Substitutions in a nanobody modelled against a bacterial cupin

The surface covered by the nanobody was a patch of short strands and adjoining loops on a bacterial cupin type-2 domain-containing protein. It offered prolines, exposed backbone, an aromatic ring and several charged side chains. All structures and outcomes described here were computed, and none was measured in an experiment.

Target sequence: MEVIPRNPEAATEILPGVFKTPKVKTDALEVLELEIMPGAALDPHDMPCFVTFFAIEGTGTFTYGDRVVTVPAGDMVRANTGTERFWANRGTTKLRLLVVKSLGEK

Starting nanobody sequence: EVQLVESGGGLVQPGGSLRLSCAASDYDPDILSEGWYRQAPGKGREFVAAILDTGGTYYADSVKGRFTISRDNSKNTVYLQMNSLRAEDTAVYYCAALVLGRGPTYYWGQGTQVTVSS

Structure prediction before any mutation:
């Protein structure tokens, strides 16, 4: 049994206004937090794995191919590989996401 | 391609004020946001303030109530009014614009120095 604290001091800025905080990494699973400031966006790219995003705080806009959806806190987005996708924070409060990468799942 | 030019930096005493400007050329209608970041010597780049295409604004906690971001669309210029300046506000201030075409792209100015010292 392991309790993994939030640990915001481990956050690193990976893009302007986008911060990543690692939580767990195993051969099967990677879990991290993303914090996206208002007016910031997470750079799009095809990920080699299936990704689950849970909105912890704030409201984000998720672009998936030609679709754009609003994702409030408490909602979850699951995304397969092979489709262009990105998060944007079009609001005025920070967006915090829990990210689960299912390594090996397609 | 958006080009950004900052101006208005300088030396000011604690408690003083400065107004930074960020003029955009080759304006892109897909701009989601424009904003200010700062970098003090030996530290990472830090978010300061943003203004979104909708006019909404957001501020870092360290500057709320002291700094105000605004935009003049007729001049394609974003302003940062900095009041009640403190020594910890000393940094190079960078203007940034985020364009959301088929994915997000950031454009940066060259930076303007703000120094707060007695």
């Amino acid at each position: 049994m392991e309790v993994i604290p939030r640990n915001p001091e481990a956050a690193t800025e990976i893009l302007p206004g986008v911060f990543k905080t690692p939580k767990v990494k195993t051969d099967a699973l990677e879990v991290l937090e993303l914090e996206i400031m208002p007016g910031a966006a997470l750079d799009p790219h095809d990920m080699p794995c299936f990704v689950t995003f849970f909105a912890i705080e704030g409201t984000g806009t998720f672009t998936y191919g030609d679709r754009v959806v609003t994702v409030p806190a408490g909602d979850m987005v699951r995304a397969n590989t092979g489709t262009e996708r990105f998060w944007a924070n079009r609001g005025t409060t920070k967006l915090r996401l829990l990210v689960v990468k299912s390594l090996g799942e397609k | 391609e958006v080009q950004l030019v900052e101006s208005g930096g300088g030396l000011v005493q604690p408690g003083g004020s400065l107004r930074l400007s960020c003029a955009a050329s080759d304006y892109d209608p897909d701009i989601l946001s424009e904003g200010w970041y700062r970098q003090a010597p030996g530290k990472g780049r830090e978010f300061v303030a943003a203004i979104l295409d909708t006019g909404g604004t957001y501020y870092a906690d360290s500057v709320k109530g002291r700094f105000t971001i605004s935009r003049d669309n007729s001049k394609n210029t974003v302003y940062l009014q900095m009041n009640s300046l403190r020594a910890e506000d000393t940094a190079v201030y960078y203007c940034a614009a985020l364009v959301l075409g088929r994915g997000p792209t950031y454009y940066w100015g060259q930076g303007t120095q703000v120094t707060v010292s007695s």

Residues are numbered sequentially along each chain, without an antibody numbering scheme. Target residues are labelled as such, and all others belong to the nanobody. Each trial was built on, and compared with, the best design up to that point, called the working design.

Trial 1 combined L52R and Y58F in CDR2. L52 lay against target P38, G39, R90 and G91, and Y58 against target M37 and P38. Predicted binding was greatly reduced, and the starting design was kept. The variant could not be placed reliably. An arginine beside target R90 may have been repelled, although the loss of the tyrosine hydroxyl was not tested separately.

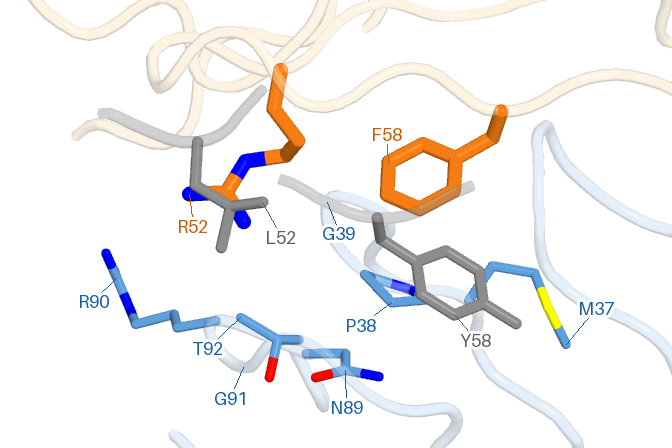
L52R and Y58F near target M37, P38, G39 and R90, with old side chains in gray, new ones in orange and target residues in blue. Throughout, dashed lines are the polar contacts of just the one model drawn; the discussion ignores those that don't recur across predictions.

Trial 2 made S33N in CDR1 and P104T in CDR3. S33 hydrogen-bonded to the backbone of target G39, while P104 rested on target A41, D43, P44 and F86. The variant was far less likely to bind, by the model, and was dropped. No dependable pose emerged. Asparagine may have been too long for the serine's bond, and threonine would have loosened a loop that proline restrained.

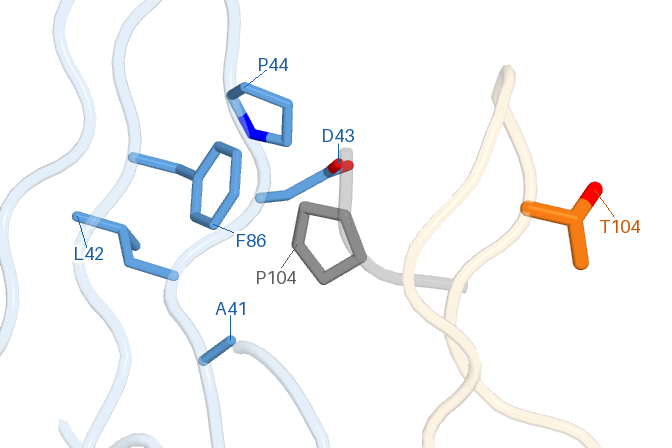
P104T near target A41, D43, P44 and F86, overlaid on the earlier design's pose.

Trial 3 paired D53Q in CDR2 with L100E in CDR3. D53 only grazed target R90, and L100 leaned on target F86. Predicted affinity was much lower, so neither was retained. The binding position became uncertain. Plausibly, glutamate suited the aromatic ring poorly, while glutamine gave up a charge complementary to the arginine.

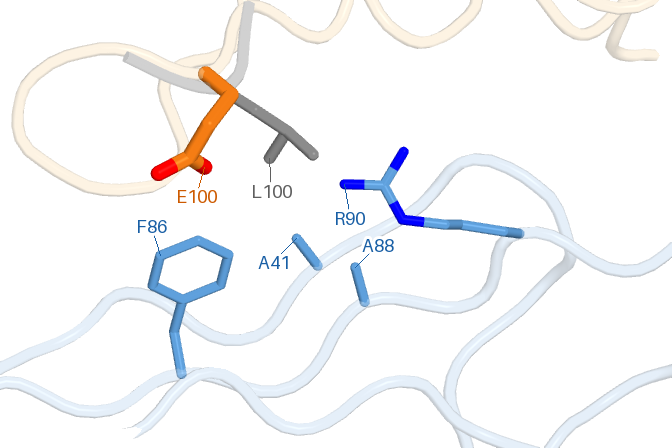
L100E near target F86, A88 and R90, overlaid on the earlier design's pose.

Trial 4 introduced D30N in CDR1, where the aspartate had no steady target contact, and L52I, at the leucine lying on target P38, G39, R90 and G91. Predicted binding improved, and this became the working design. N30 also lacked steady contact, while I52 kept target P38, G39 and R90 but left G91. D53 now formed a salt bridge with target R90. The branched isoleucine may have fitted this loop better, but the gain could not be assigned to either substitution.

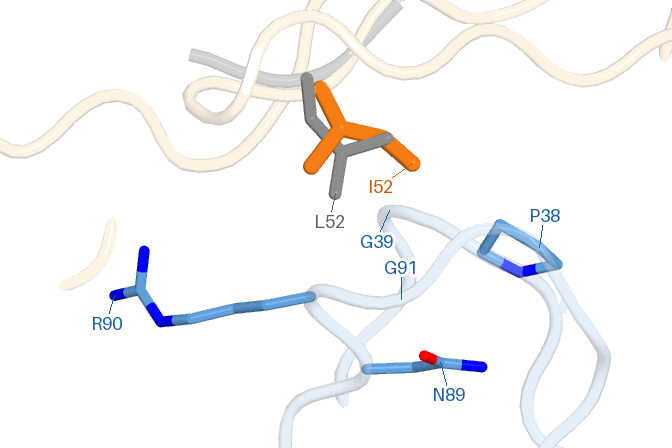
L52I near target P38, G39, R90 and G91.

Trial 5 tested S33W and G103F. S33 was bonded to the backbone of target G39, and G103 in CDR3 brushed target D43 and F86. The pair was predicted to destabilize the complex severely and was discarded. No reliable arrangement was found, perhaps because large rings could not fit where small residues had approached the target.

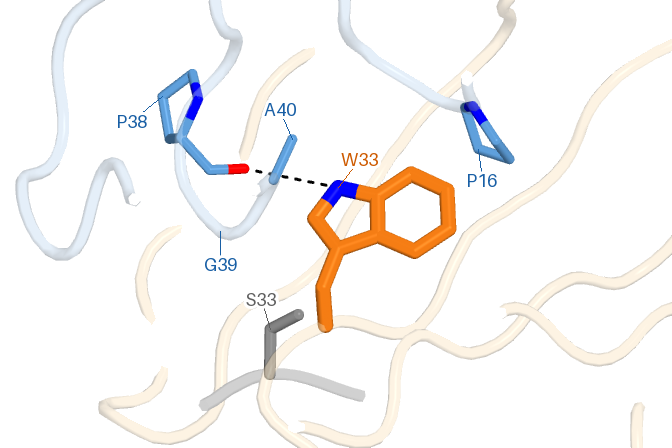
S33W near target P16, P38, G39 and A40.

Trial 6 combined D53N, at the salt bridge to target R90, with L98R in CDR3, where leucine covered target A40 and A41. Predicted binding fell sharply, and the working design stood. The variant had no trustworthy pose. Asparagine could not preserve the ion pair, and arginine brought a long, charged side chain to a small nonpolar patch; either could have been responsible.

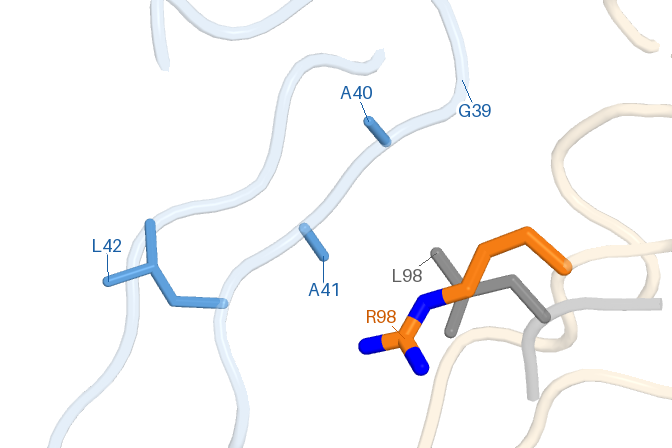
L98R near target G39, A40, A41 and L42.

Trial 7 made I52V and D53Y. I52 touched target P38, G39 and R90, and D53 was paired with that same arginine. Predicted affinity dropped steeply, and both were rejected. V52 reached only target P38, Y53 scarcely met target R90, and L98 lost target A41. The shorter side chain and the missing charge probably weakened the hold on the arginine together.

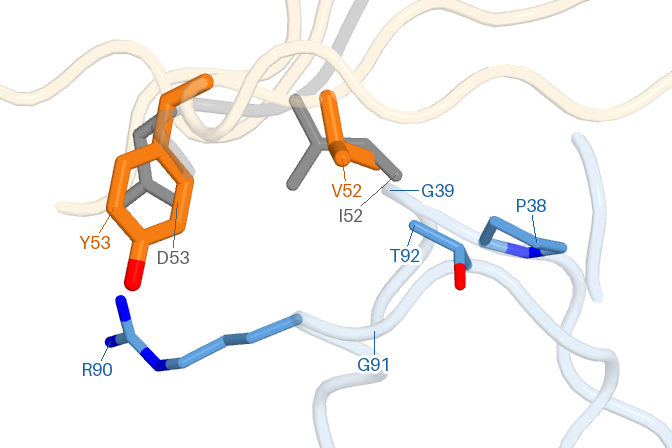
I52V and D53Y near target P38, G39, R90 and G91.

Trial 8 changed CDR3 with G101N and P104W. G101 skimmed target F86, and P104 sat on target A41, D43 and F86. By the model, the variant was much less likely to bind, and it was set aside. N101 made no steady contact, whereas W104 spread over target L15 and A41 through P44 and hydrogen-bonded to the backbone of target L42. However, R102 lost its salt bridge to target E84, and Y106 its bond to the backbone of target P16. The new contacts apparently came at the expense of the loop's existing fit.

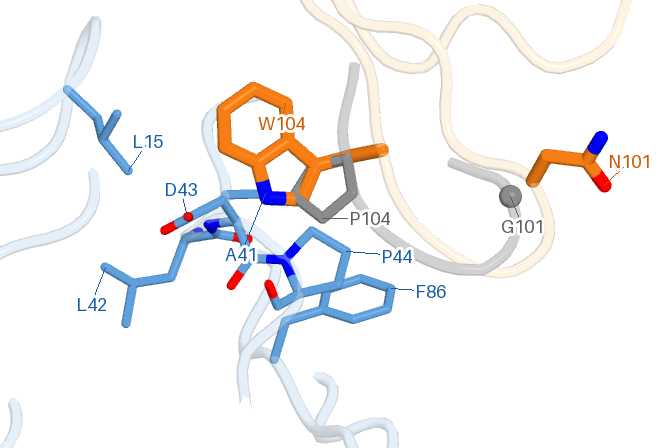
P104W and G101N near target L15, A41, L42, D43, P44 and F86.

Trial 9 paired I52Y, at the isoleucine against target P38, G39 and R90, with G103Y, at the glycine lightly touching target D43 and F86. Predicted binding was strongly reduced, leaving the working design unchanged. The model could not settle on a pose. As in trial 5, a ring at 103 may have crowded the interface, and the ring at 52 could have done likewise.

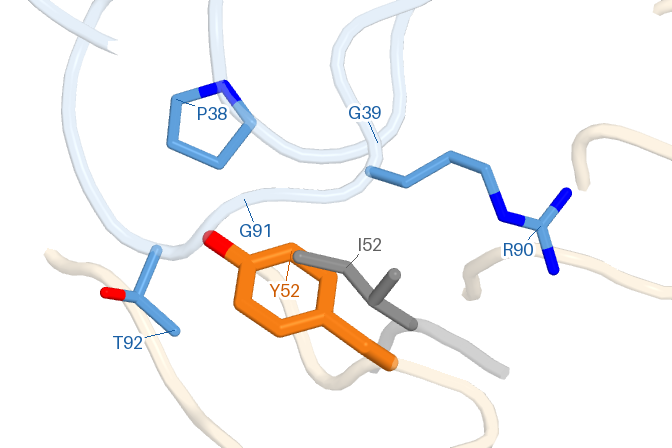
I52Y near target P38, G39, R90 and G91.

Trial 10 combined I52Y with D53N, altering both of these neighbouring contacts with target R90. The substitutions were predicted to destabilize the complex greatly and were not kept. Placement was again unreliable. Excess bulk and loss of the salt bridge were both plausible causes.

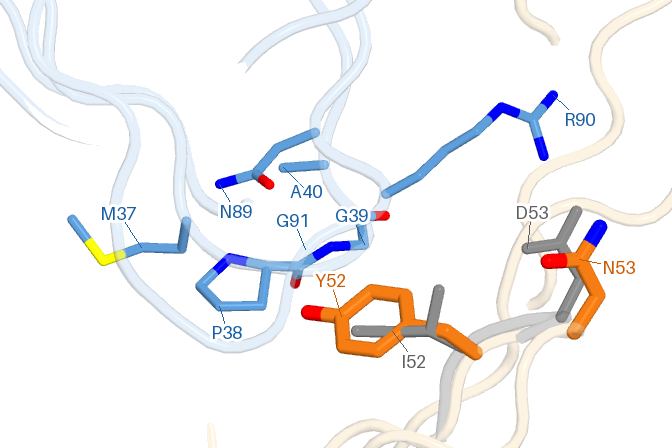
I52Y and D53N near target P38, G39 and R90, overlaid on the earlier design's pose.

Trial 11 introduced Y58R and L100F. Y58 covered target M37 and P38, and L100 met target F86. Predicted affinity was far lower, and the variant was dropped. Both new residues kept those partners, and R58 added a hydrogen bond to the backbone of target P38, but I52 lost target R90. The contacts did not readily explain so large a decline.

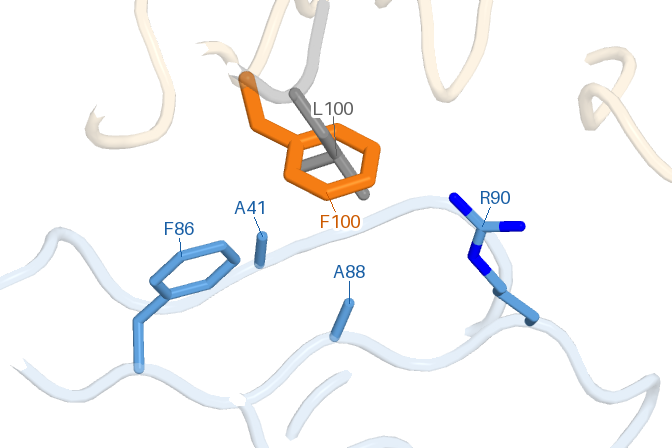
L100F near target A41, F86, A88 and R90.

Trial 12 made S33E and Y106W. S33 and the CDR3 residue Y106 lay against target G39 and P16, respectively, each hydrogen-bonding to its partner's backbone. The model rated binding much less likely, so the working design was retained. No credible pose resulted. Glutamate, like the other replacements at 33, may have been too large, although the tryptophan could also have contributed.

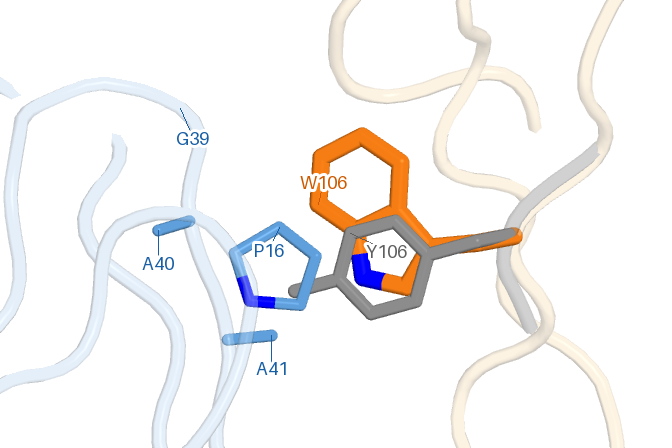
Y106W near target P16, G39, A40 and A41, overlaid on the earlier design's pose.

Trial 13 tested D28T in CDR1, at an aspartate without steady target contact, and Y106I, at the tyrosine that touched and hydrogen-bonded to target P16. Predicted affinity was higher, and both substitutions entered the working design. T28 made no steady contact either, and I106 stayed on the proline without the hydrogen bond. Nonpolar contact therefore seemed sufficient there, though an indirect benefit from T28 remained possible.

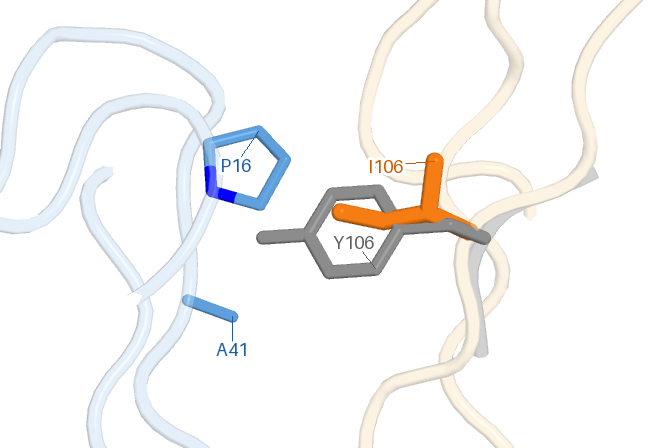
Y106I near target P16 and A41.

Trial 14 combined L32Q in CDR1 with G101R. L32 nestled among target G39, A40, A88 and R90, while G101 just reached target F86. Predicted binding was heavily reduced, and neither was carried forward. The pose was poorly defined. A polar amide probably suited the leucine's largely nonpolar site badly, and replacing glycine may have strained CDR3.

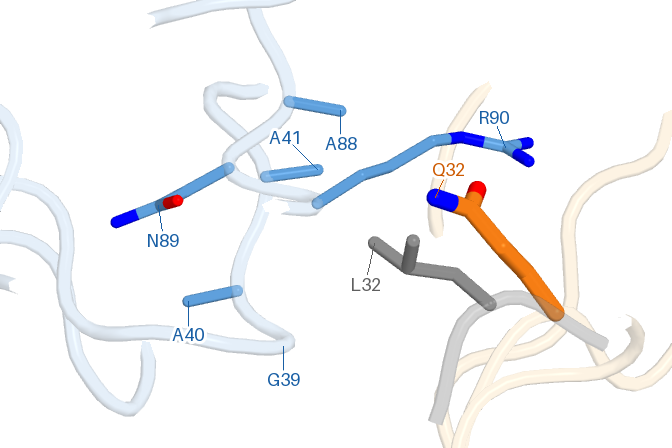
L32Q near target G39, A40, A88 and R90.

Trial 15 made I52S and I106M. At this stage I52 contacted target P38 and R90, and I106 contacted target P16. The variant was far less likely to bind, by the model, and was rejected. S52 retained only target P38, and M106 had no steady partner. Y58 exchanged target P38 for target G17 and F19, and L98 lost target A41. This suggested that the nanobody shifted when the two branched side chains were removed.

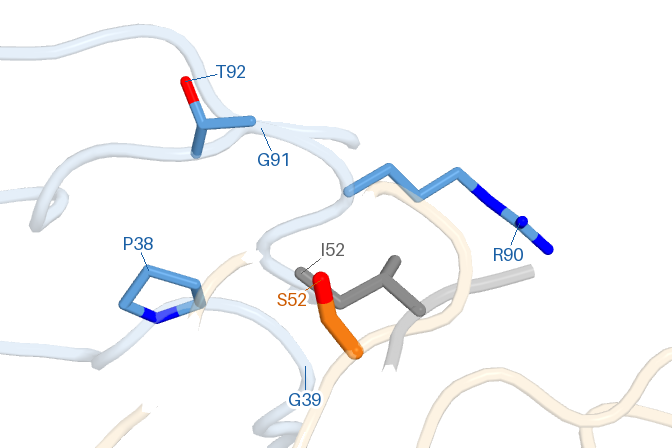
I52S near target P38, G39, R90 and G91.

Trial 16 paired E34M in CDR1, where glutamate had no steady target contact, with L98V, at the leucine over target A40 and A41. The pair was predicted to stabilize the complex and was adopted into the working design. M34 also had no steady partner, and V98 only brushed target G39 and A41. The new design additionally showed T54 hydrogen-bonded to the backbone of target R90, and P104 against target L42. A smaller residue at 98 may have allowed closer seating, but removal of the glutamate could also have helped.

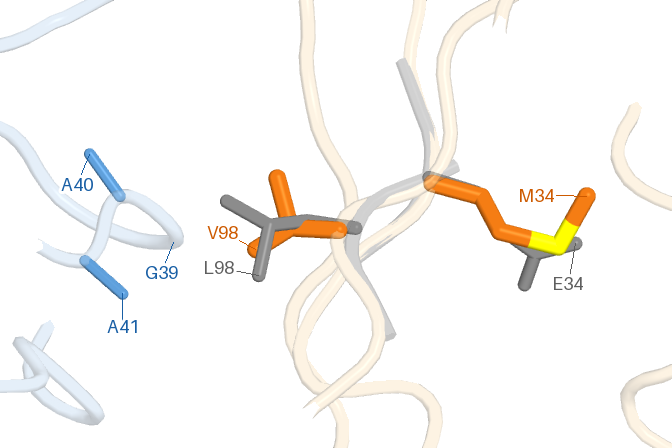
L98V and E34M near target G39, A40 and A41.

Trial 17 introduced I52N, at the contact with target P38 and R90, and R102S in CDR3, where arginine lay along target E84 and formed a salt bridge with it. Predicted affinity was much lower, and the working design stayed. N52 hydrogen-bonded to the backbone of target R90 and G91, and Y37 to that of target G17, but S102 only grazed target E84 and F86. The T54 bond and the P104 contact with target L42 disappeared. The new hydrogen bonds seemingly could not replace the lost nonpolar contact and ion pair.

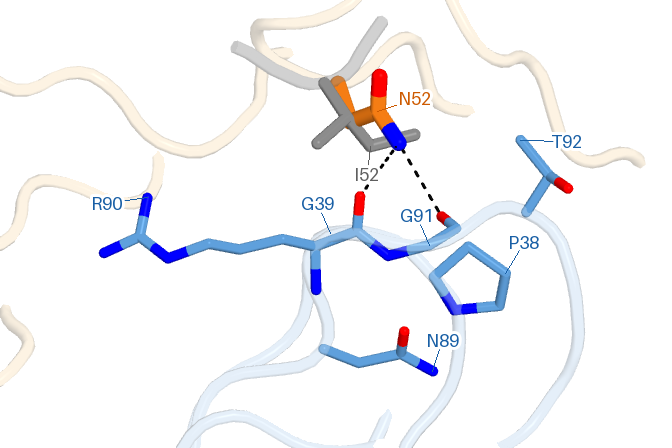
I52N near target P38, G39, R90 and G91.

Trial 18 restored two starting residues with I52L and V98L. I52 rested on target P38 and R90, and V98 was in light contact with target G39 and A41. Predicted binding was reduced, and the reversions were not kept. L52 touched target P38, G39 and R90, and L98 regained target A40 and A41, yet T54 lost its bond to target R90 and P104 lost target L42. At least one of the two branched residues thus appeared to help, perhaps by letting its neighbours settle.

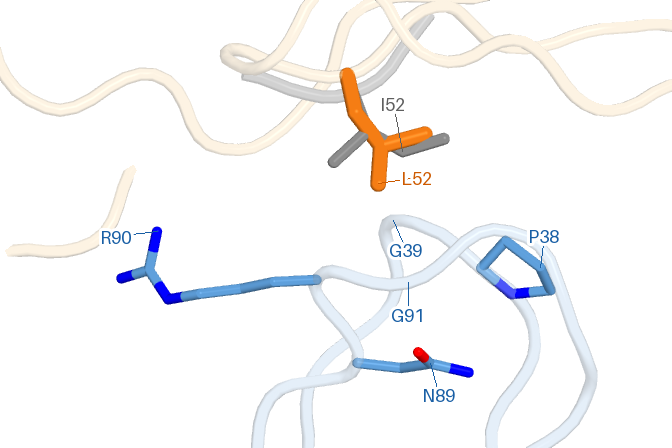
I52L near target P38, G39, R90 and G91.

Trial 19 combined L32V and I106R. L32 filled the space by target G39, A40, A88 and R90, and I106 sat on target P16. The substitutions were predicted to destabilize the complex substantially and were discarded. V32 made only faint contact with target G39 and R90. R106 touched target L15 and P16, bonded to the backbone of target A41 and formed a salt bridge with target D43. P104 gained target P44, but R102 lost its salt bridge to target E84. The additions probably failed to offset that loss and the underfilled site at 32.

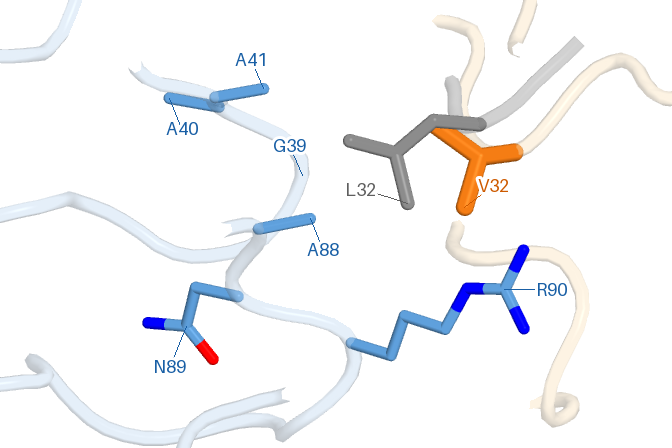
L32V near target G39, A40, A88 and R90.

The best design overall came from trial 16 and carried D28T, D30N, E34M, L52I, L98V and Y106I. It was far more likely to bind than the starting design, by the model, and its interface was predicted with confidence.

Final nanobody sequence: EVQLVESGGGLVQPGGSLRLSCAASDYTPNILSMGWYRQAPGKGREFVAAIIDTGGTYYADSVKGRFTISRDNSKNTVYLQMNSLRAEDTAVYYCAAVVLGRGPTIYWGQGTQVTVSS

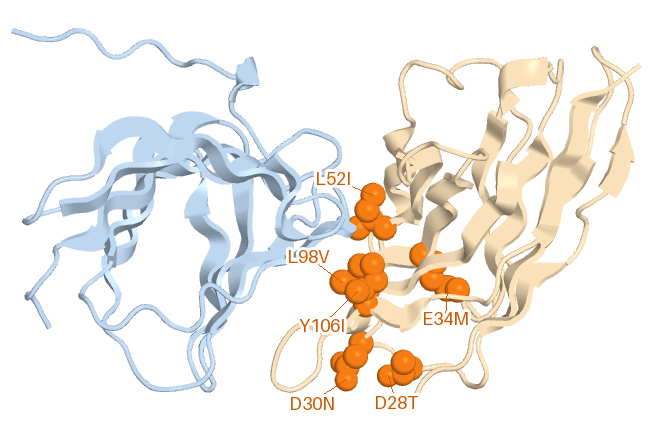
The whole final complex, with the target in pale blue, the nanobody in pale orange and side chains that differ from the start as orange spheres.

The predictions favored medium-sized nonpolar side chains on this surface: L32 by target G39, A40, A88 and R90, I52 by target P38 and R90, and L100 and P104 on target F86. Target P16 was covered by I106 and the framework residues Y37 and W108, and target M37 and P38 by Y58. Small residues were favored at 33, where serine bonded to the backbone of target G39, and at 98, 101 and 103. The preferred polar contacts were salt bridges from D53 to target R90 and from R102 to target E84, together with the T54 hydrogen bond. Every retained pair also removed an acidic CDR1 residue that lacked steady target contact.

The predictions disfavored bulk at 33, 103 and 104, smaller, polar or aromatic residues at 52, shorter or polar ones at 32, charge at 98 or 100, and new contacts gained at the cost of an existing salt bridge. Because substitutions were always tested in pairs, these preferences remained inferences for any single position.